# Editing a nanobody against RaiA

Our starting design is a 114-residue nanobody that sits across a helix, a strand and the N-terminal loop of its target, the ribosome-associated translation inhibitor RaiA from Verrucomicrobiota. Every structure and binding effect here is a computer prediction, with nothing measured.

Target sequence: MNPNRNVEIVGRRLELTESIRGKVSEMVGKLCEHDSDISRIRVELELERHSKTHQGEFIAKGHLDDHRNHFDVSARGNDLYKAISELGDKLDRLIRNKSRRRVTQRRNPSPIEFDVELPKTGTDGI

Starting nanobody: QVQLVESGGGLVQAGGSLRLSCAASGSTKFIIVWGWYRQAPGKQRELVAAIFYSGRTKYADSVKGRFTLSRDNAKNTVYLQMNSLKPEDTAVYYCNVLKFGDYWGQGTQVTVSS

Predicted complex (target, then binder):
Amino acid sequence: MNPNRNVEIVGRRLELTESIRGKVSEMVGKLCEHDSDISRIRVELELERHSKTHQGEFIAKGHLDDHRNHFDVSARGNDLYKAISELGDKLDRLIRNKSRRRVTQRRNPSPIEFDVELPKTGTDGI
Amino acid sequence: QVQLVESGGGLVQAGGSLRLSCAASGSTKFIIVWGWYRQAPGKQRELVAAIFYSGRTKYADSVKGRFTLSRDNAKNTVYLQMNSLKPEDTAVYYCNVLKFGDYWGQGTQVTVSS
Repeated sequence: MNPNRNVEIVGRRLELTESIRGKVSEMVGKLCEHDSDISRIRVELELERHSKTHQGEFIAKGHLDDHRNHFDVSARGNDLYKAISELGDKLDRLIRNKSRRRVTQRRNPSPIEFDVELPKTGTDGI
Repeated sequence: QVQLVESGGGLVQAGGSLRLSCAASGSTKFIIVWGWYRQAPGKQRELVAAIFYSGRTKYADSVKGRFTLSRDNAKNTVYLQMNSLKPEDTAVYYCNVLKFGDYWGQGTQVTVSS
């Protein structure tokens, strides 16, 4: 049971408009579709002004806990909404890669000499 | 900041149907996930069905094809249509909303007799 999920959004040097909150909610919703074990997501959105270049850069930082794992990632760019989307894509890839990790414990490191006699099917269709 | 009121529970014979409703009030913008969990005596609370911000739905395998979740944004209400009910569907059903905060209703009892 995971009744106490925590989702936070923080803005630094930028106003969290309803449009921004909606975009983050959409992104977090996709993560929740793919990982039912998420217990905490914190999204930090920042405008970083570079006095030497005349341009600001947006940073979207994500902190995600999904029971056994903690992920910290960021995305940057001159378009905040694109940075939020890229942040979501990075987090989504990480939670999917963790669940699809292929380290199998059913095989000995020297499988040639062990497997010669009965190479029948394993757990994943071998 | 979100109040959830469930209704529609009750006693029904196996094979029957019920429709649960969950009305949300208060600060209802930016709902990320809205759905139903259930808890039978002595068991952990388990996901039954959820609708996400995208409008997609997800169902527990044990209810797929029998239960349908829908949302009425004008009424700030979700409905769980439960068809072909089985005794193993007997539980307290809880409405749940995830936004910036995690909110629960008080629960409504569903009892399916054989």

We number each chain sequentially, without an antibody numbering scheme. CDR1 and CDR2 cover the target's helix. K29 forms a salt bridge with target E18, while F30, I32, F52 and Y53 lie along the helix, and S54, R56 and K58 gather around target E33. In CDR3, L98 and F100 rest on the strand at target V7, while N96 and D102 hold target R5 in the loop. Framework W104 meets target P3.

All edits are in the nanobody, and each variant is compared with the parent, the best design so far.

## F30V+N96P

F30V+N96P is predicted to be severely damaging. In the parent, CDR1's F30 covers target E18, R21 and G22, and CDR3's N96 hydrogen-bonds to target R5. Valine has less reach, and proline cannot make that bond. No reliable pose emerges, and either edit could be responsible.

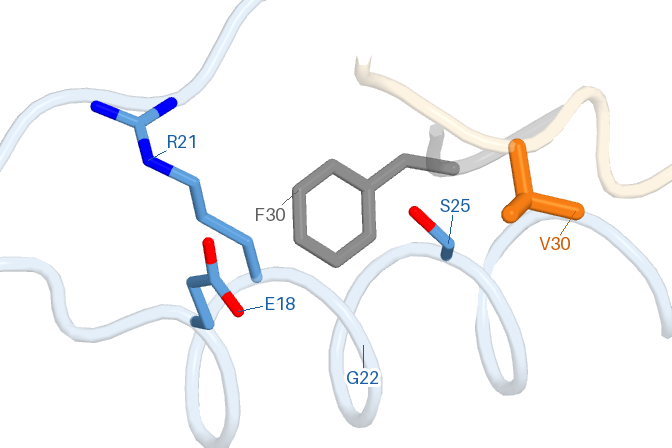
F30V laid onto the parent's pose near E18, R21 and G22, with the old side chain gray, the new one orange and target residues blue. Here and below, any dashes link polar atoms that lie close in one sampled model; the text counts only contacts that most of the models share.

## I32F+F52L

With I32F+F52L, computed binding goes down. The new ring in CDR1 keeps target S25 and V28 and reaches V7. In CDR2, however, leucine touches target E33 without reaching C32, and R56 stops packing against E33. Thinner coverage of this end of the helix may outweigh the added contact.

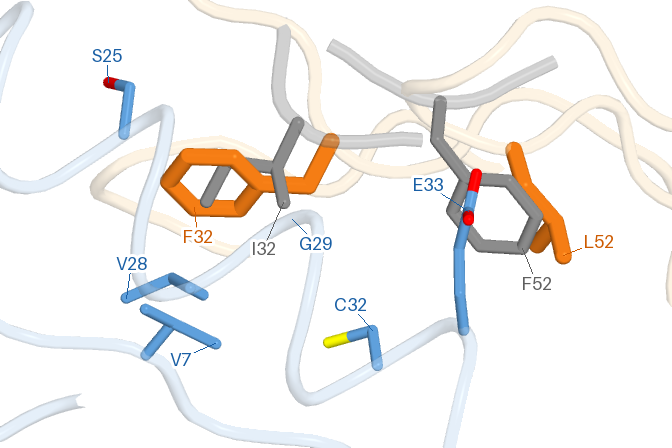
I32F+F52L beside target V7, V28, C32 and E33.

## L98Y+D102Q

L98Y+D102Q ranks far lower than the parent. Both CDR3 residues originally engage target R5, L98 by packing, which extends to V7, and D102 through a salt bridge and a backbone hydrogen bond. With a bulky polar ring added and the charge removed, the nanobody has no dependable placement.

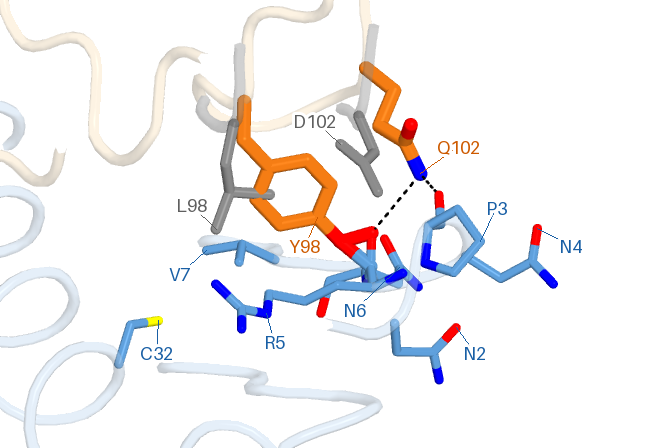
L98Y+D102Q near target P3, R5 and V7.

## L98F+D102Q

L98F+D102Q scores below the parent. F98 still packs against target R5 and V7, and Q102 bonds to the backbone of P3 and R5, but the salt bridge and N96's bond to R5 disappear. Only a hydroxyl separates this from the previous variant, which fares worse, so position 98 apparently has trouble accommodating that polar group.

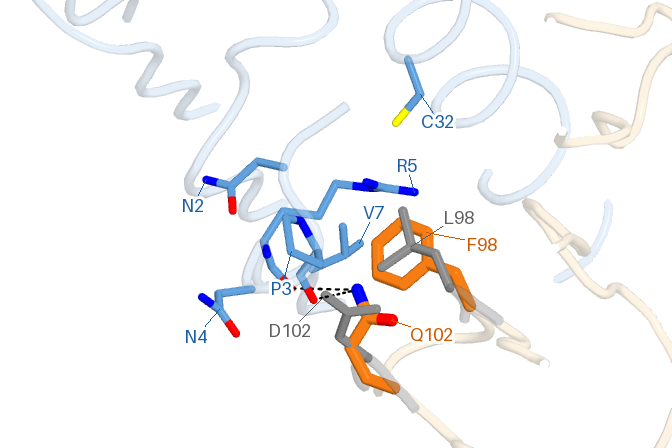
L98F+D102Q around target P3, R5 and V7.

## V33I+Y53K

For V33I+Y53K, predicted binding is improved. CDR1's V33 only grazes target C32, whereas the longer isoleucine packs against both C32 and M1. In CDR2, lysine gives up tyrosine's contact with target S25 but stays on E26, where positive charge may help. F52 also gains target M1, and F100 gains R21 and S25. We cannot divide the credit, and both edits enter the parent.

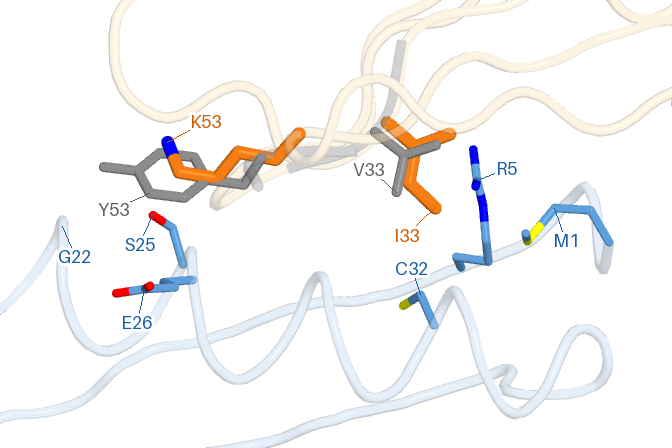
V33I+Y53K with target M1, S25, E26 and C32.

## F30I+R56W

Computed binding falls sharply with F30I+R56W. A branched side chain replaces the flat ring against target E18, R21 and G22, and tryptophan removes CDR2's salt bridge to target E33. Either could unsettle the hold on the helix, but the pose is too uncertain to tell.

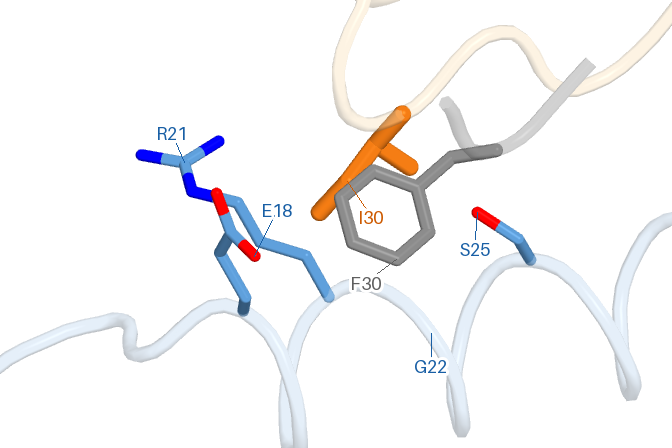
F30I near target E18, R21 and G22.

## I33A+F100W

I33A+F100W ranks lower. Alanine is too short to keep target M1 and C32. F100 spans the target's strand at V7 and I9 and its helix at R21, V24 and S25; tryptophan keeps the strand, with a backbone hydrogen bond to V7, but loses the helix. The larger ring may fit this groove less well.

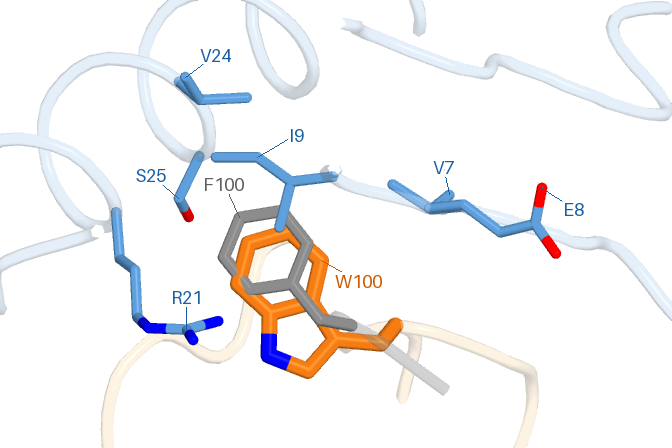
F100W among target V7, I9, R21, V24 and S25.

## F30G+K53Y

Predicted binding is reduced by F30G+K53Y. Glycine abandons target E18, R21 and G22 and merely brushes S25. The restored Y53 touches target E26 as lysine does, though without a complementary charge. Since a pose survives with no side chain at 30, lost packing there probably cannot alone explain the earlier collapses.

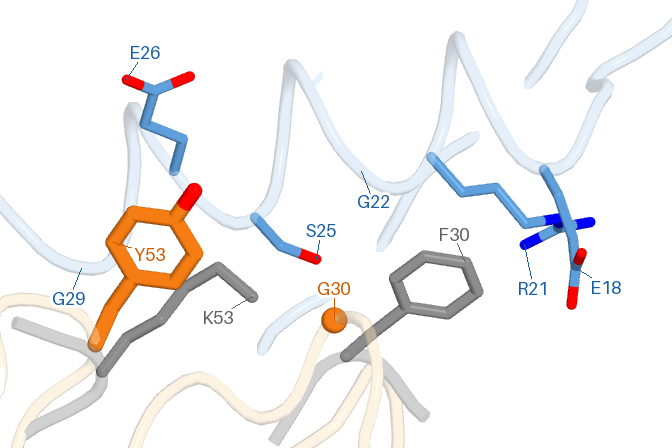
F30G+K53Y along target E18, R21, G22 and E26.

## I33R+D102Q

I33R+D102Q is predicted to be very damaging. Arginine trades packing on target M1 and C32 for a position near the positively charged R5. Q102 touches target N4 and bonds to R5's backbone, but offers no salt bridge, and N96 lets go of R5. Repulsion with less compensating charge is a plausible cause.

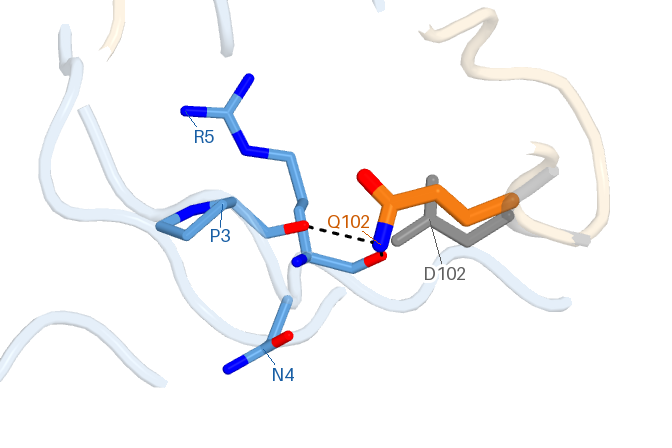
D102Q beside target P3, N4 and R5.

## T57I+K99S

T57I+K99S scores above the parent, and we carry both edits forward. Position 57 in CDR2 has no lasting target contact before or after, and position 99 in CDR3 only skims target V7 either way. The contacts do not explain this gain.

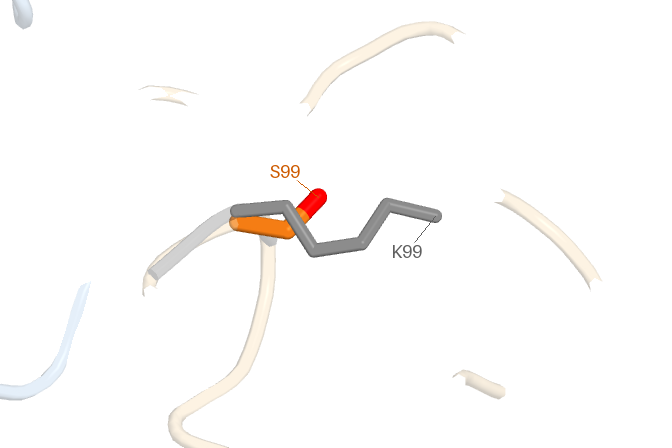
K99S, with no target residue close enough to be drawn.

## F30R+L98G

F30R+L98G scores far below the parent. Arginine brings a flexible, charged chain to a site that includes target R21, while glycine removes the side chain lying on target R5 and V7. The model finds no convincing pose, so repulsion and a cavity remain only candidate explanations.

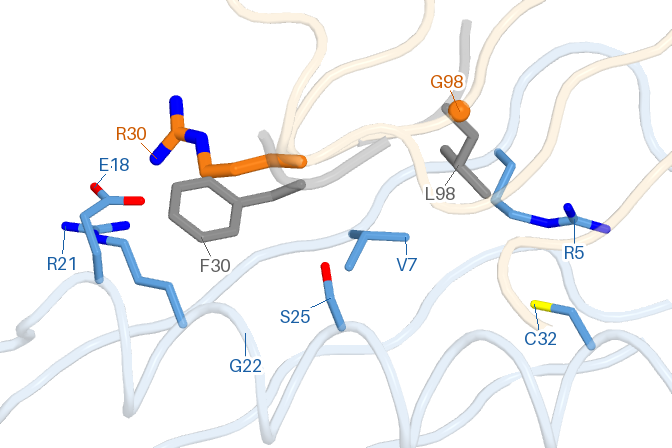
F30R+L98G near target R5, V7, E18 and R21.

## F30H+D102N

F30H+D102N is predicted to be advantageous. Histidine keeps a ring against target E18 and R21 and adds a hydrogen bond to E18, though the G22 contact and K29's salt bridge go. N102 exchanges the salt bridge with target R5 for packing on it and bonds to the backbone of P3 and R5. I32 also reaches target V7.

So these salt bridges are dispensable in this setting, perhaps because well-placed hydrogen bonds compensate. Both edits join the parent.

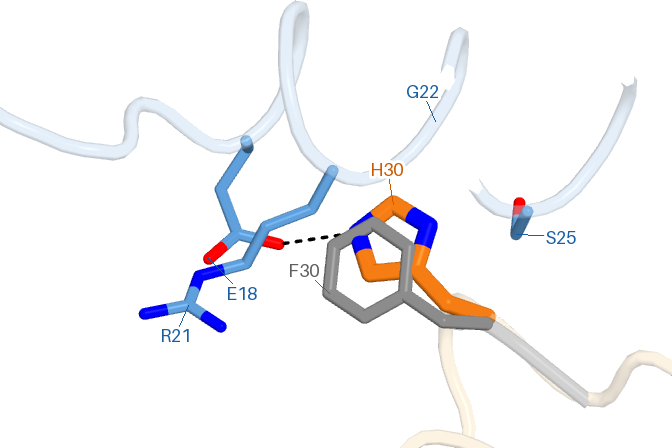
F30H against target E18, R21 and G22.

## F100Y+G101P

With F100Y+G101P, predicted binding is greatly reduced. Tyrosine keeps target V7 and I9 and hydrogen-bonds to R21's backbone and to S25, but loses V24. G101 in CDR3 makes a backbone-to-backbone hydrogen bond with target V7, and proline, which has no amide hydrogen and restricts the loop, loses it. CDR2 sheds contacts too, so the new bonds seem insufficient compensation.

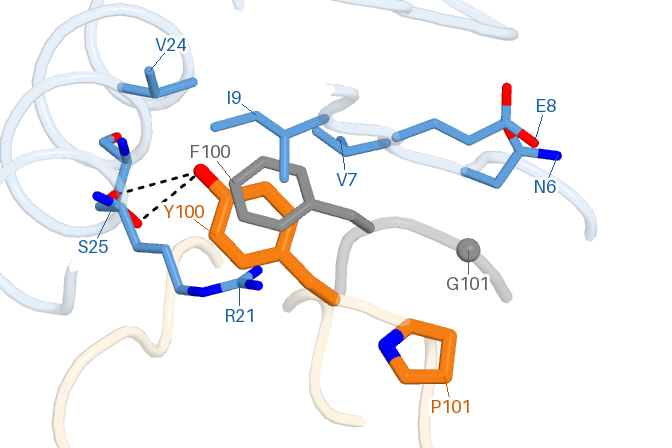
F100Y+G101P beside target V7, I9, R21 and S25.

## F52L+G101A

Computed binding goes down for F52L+G101A. Leucine again holds only target E33, giving up M1 and C32. Alanine loses the backbone bond to target V7, which I32 also stops touching. Even a methyl group may hinder the loop's close approach to the strand, although this pair cannot isolate that effect.

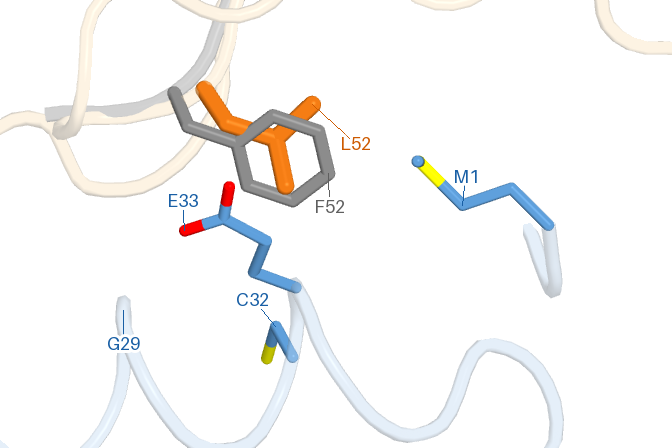
F52L near target M1, C32 and E33.

## F100L+G101A

F100L+G101A ranks much lower. Leucine retains target I9 and R21 but not V7, V24 or S25, and alanine has no stable contact. N102 also loses its bond to target P3. G101A is shared with the previous variant, so the steeper fall suggests that leucine replaces the ring less well at 100 than at 52.

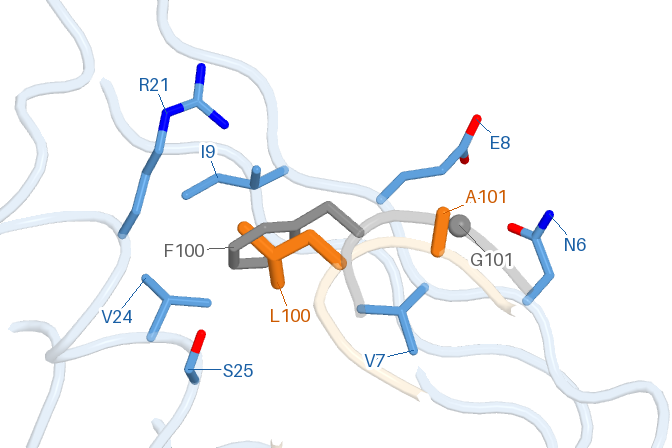
F100L+G101A with target V7, I9, R21 and V24.

## F52K+N102D

The pair F52K+N102D is predicted to be highly damaging, and no trustworthy pose remains. Lysine might suit target E33, but it replaces a ring that also covers the nonpolar M1 and C32. Aspartate at 102 supports a pose in earlier parents, which makes F52K the likelier culprit.

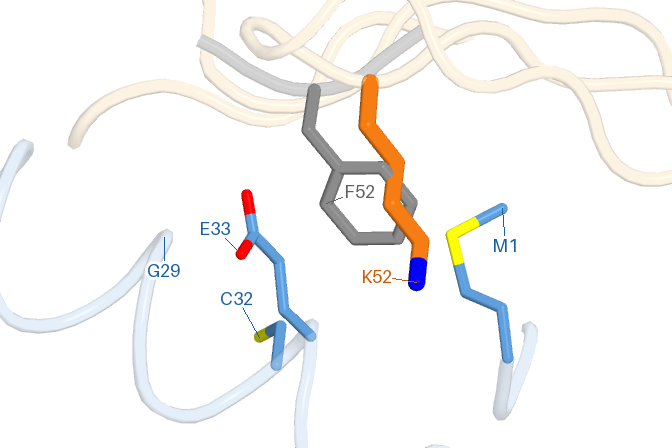
F52K near target M1, C32 and E33.

## N96L+S99W

N96L+S99W sends computed binding steeply down. Leucine cannot reproduce asparagine's hydrogen bond to target R5, and tryptophan, despite its size, finds no lasting contact where serine skims V7. I32, I33 and N102 lose contacts as well, suggesting that the disturbance spreads beyond the edited sites.

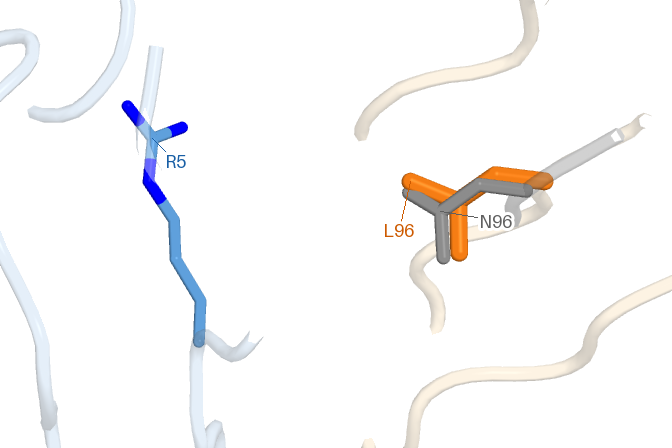
N96L beside target R5.

## K53L+F100S

K53L+F100S scores below the parent. Leucine preserves lysine's packing on target S25 and E26, without the charge. Serine leaves the groove between strand and helix, hardly reaching target V7, and G101's backbone bond disappears. Lost packing probably matters, though the contacts do not explain why this fall is milder than that of F100L+G101A.

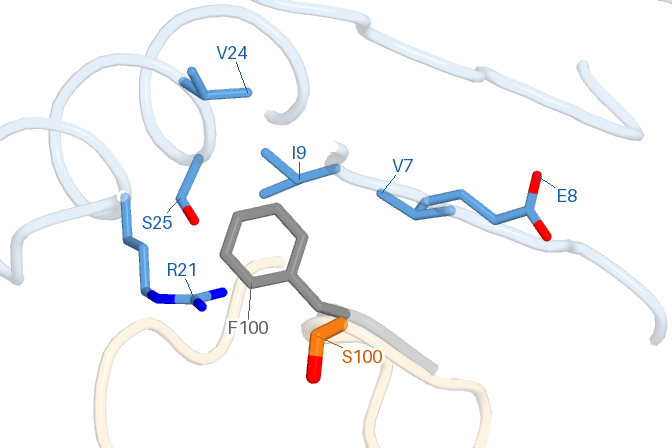
F100S among target V7, I9, R21 and V24.

## The resulting design

The best design carries F30H+V33I+Y53K+T57I+K99S+D102N. It ranks far higher than the start in predicted binding, with a confidently modelled interface.

Final nanobody: QVQLVESGGGLVQAGGSLRLSCAASGSTKHIIIWGWYRQAPGKQRELVAAIFKSGRIKYADSVKGRFTLSRDNAKNTVYLQMNSLKPEDTAVYYCNVLSFGNYWGQGTQVTVSS

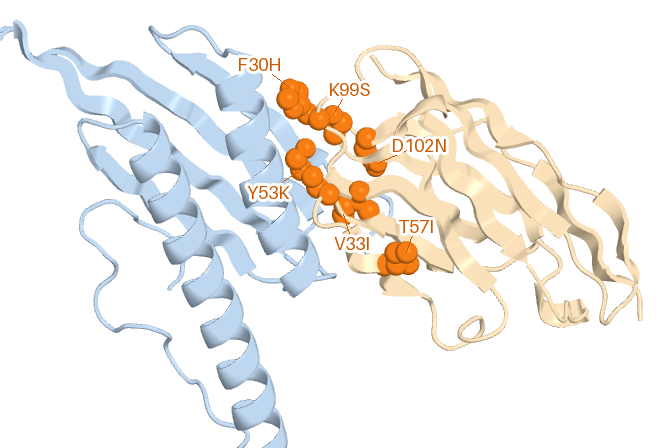
The whole final complex, with the target pale blue, the nanobody pale orange and side chains that differ from the start as orange spheres.

## What this target wants

Because the edits come in pairs, single-position preferences are inferences. Along the target's helix, the predictions favor a ring that can hydrogen-bond to target E18 at nanobody position 30, and lysine at 53 beside target E26. They favor isoleucine at 33 and phenylalanine at 52 over target M1 and C32, with I32 on target V28 and S54 and R56 at target E33.

At the strand, they favor phenylalanine at 100, bridging to the helix, and glycine at 101 for the backbone bond to target V7. Around target R5, they favor leucine at 98 and short, polar asparagines at 96 and 102, with framework Y37 and W104 on target P3. I57 and S99 accompany a predicted gain without evident interface roles.

The predictions argue against positive charge near target R5, shrinking positions 33 or 52, replacing F100 or G101, and removing the hydrogen bond at 96. Added bulk or a new contact brings little predicted benefit when the nanobody loses its joint hold on helix, strand and loop.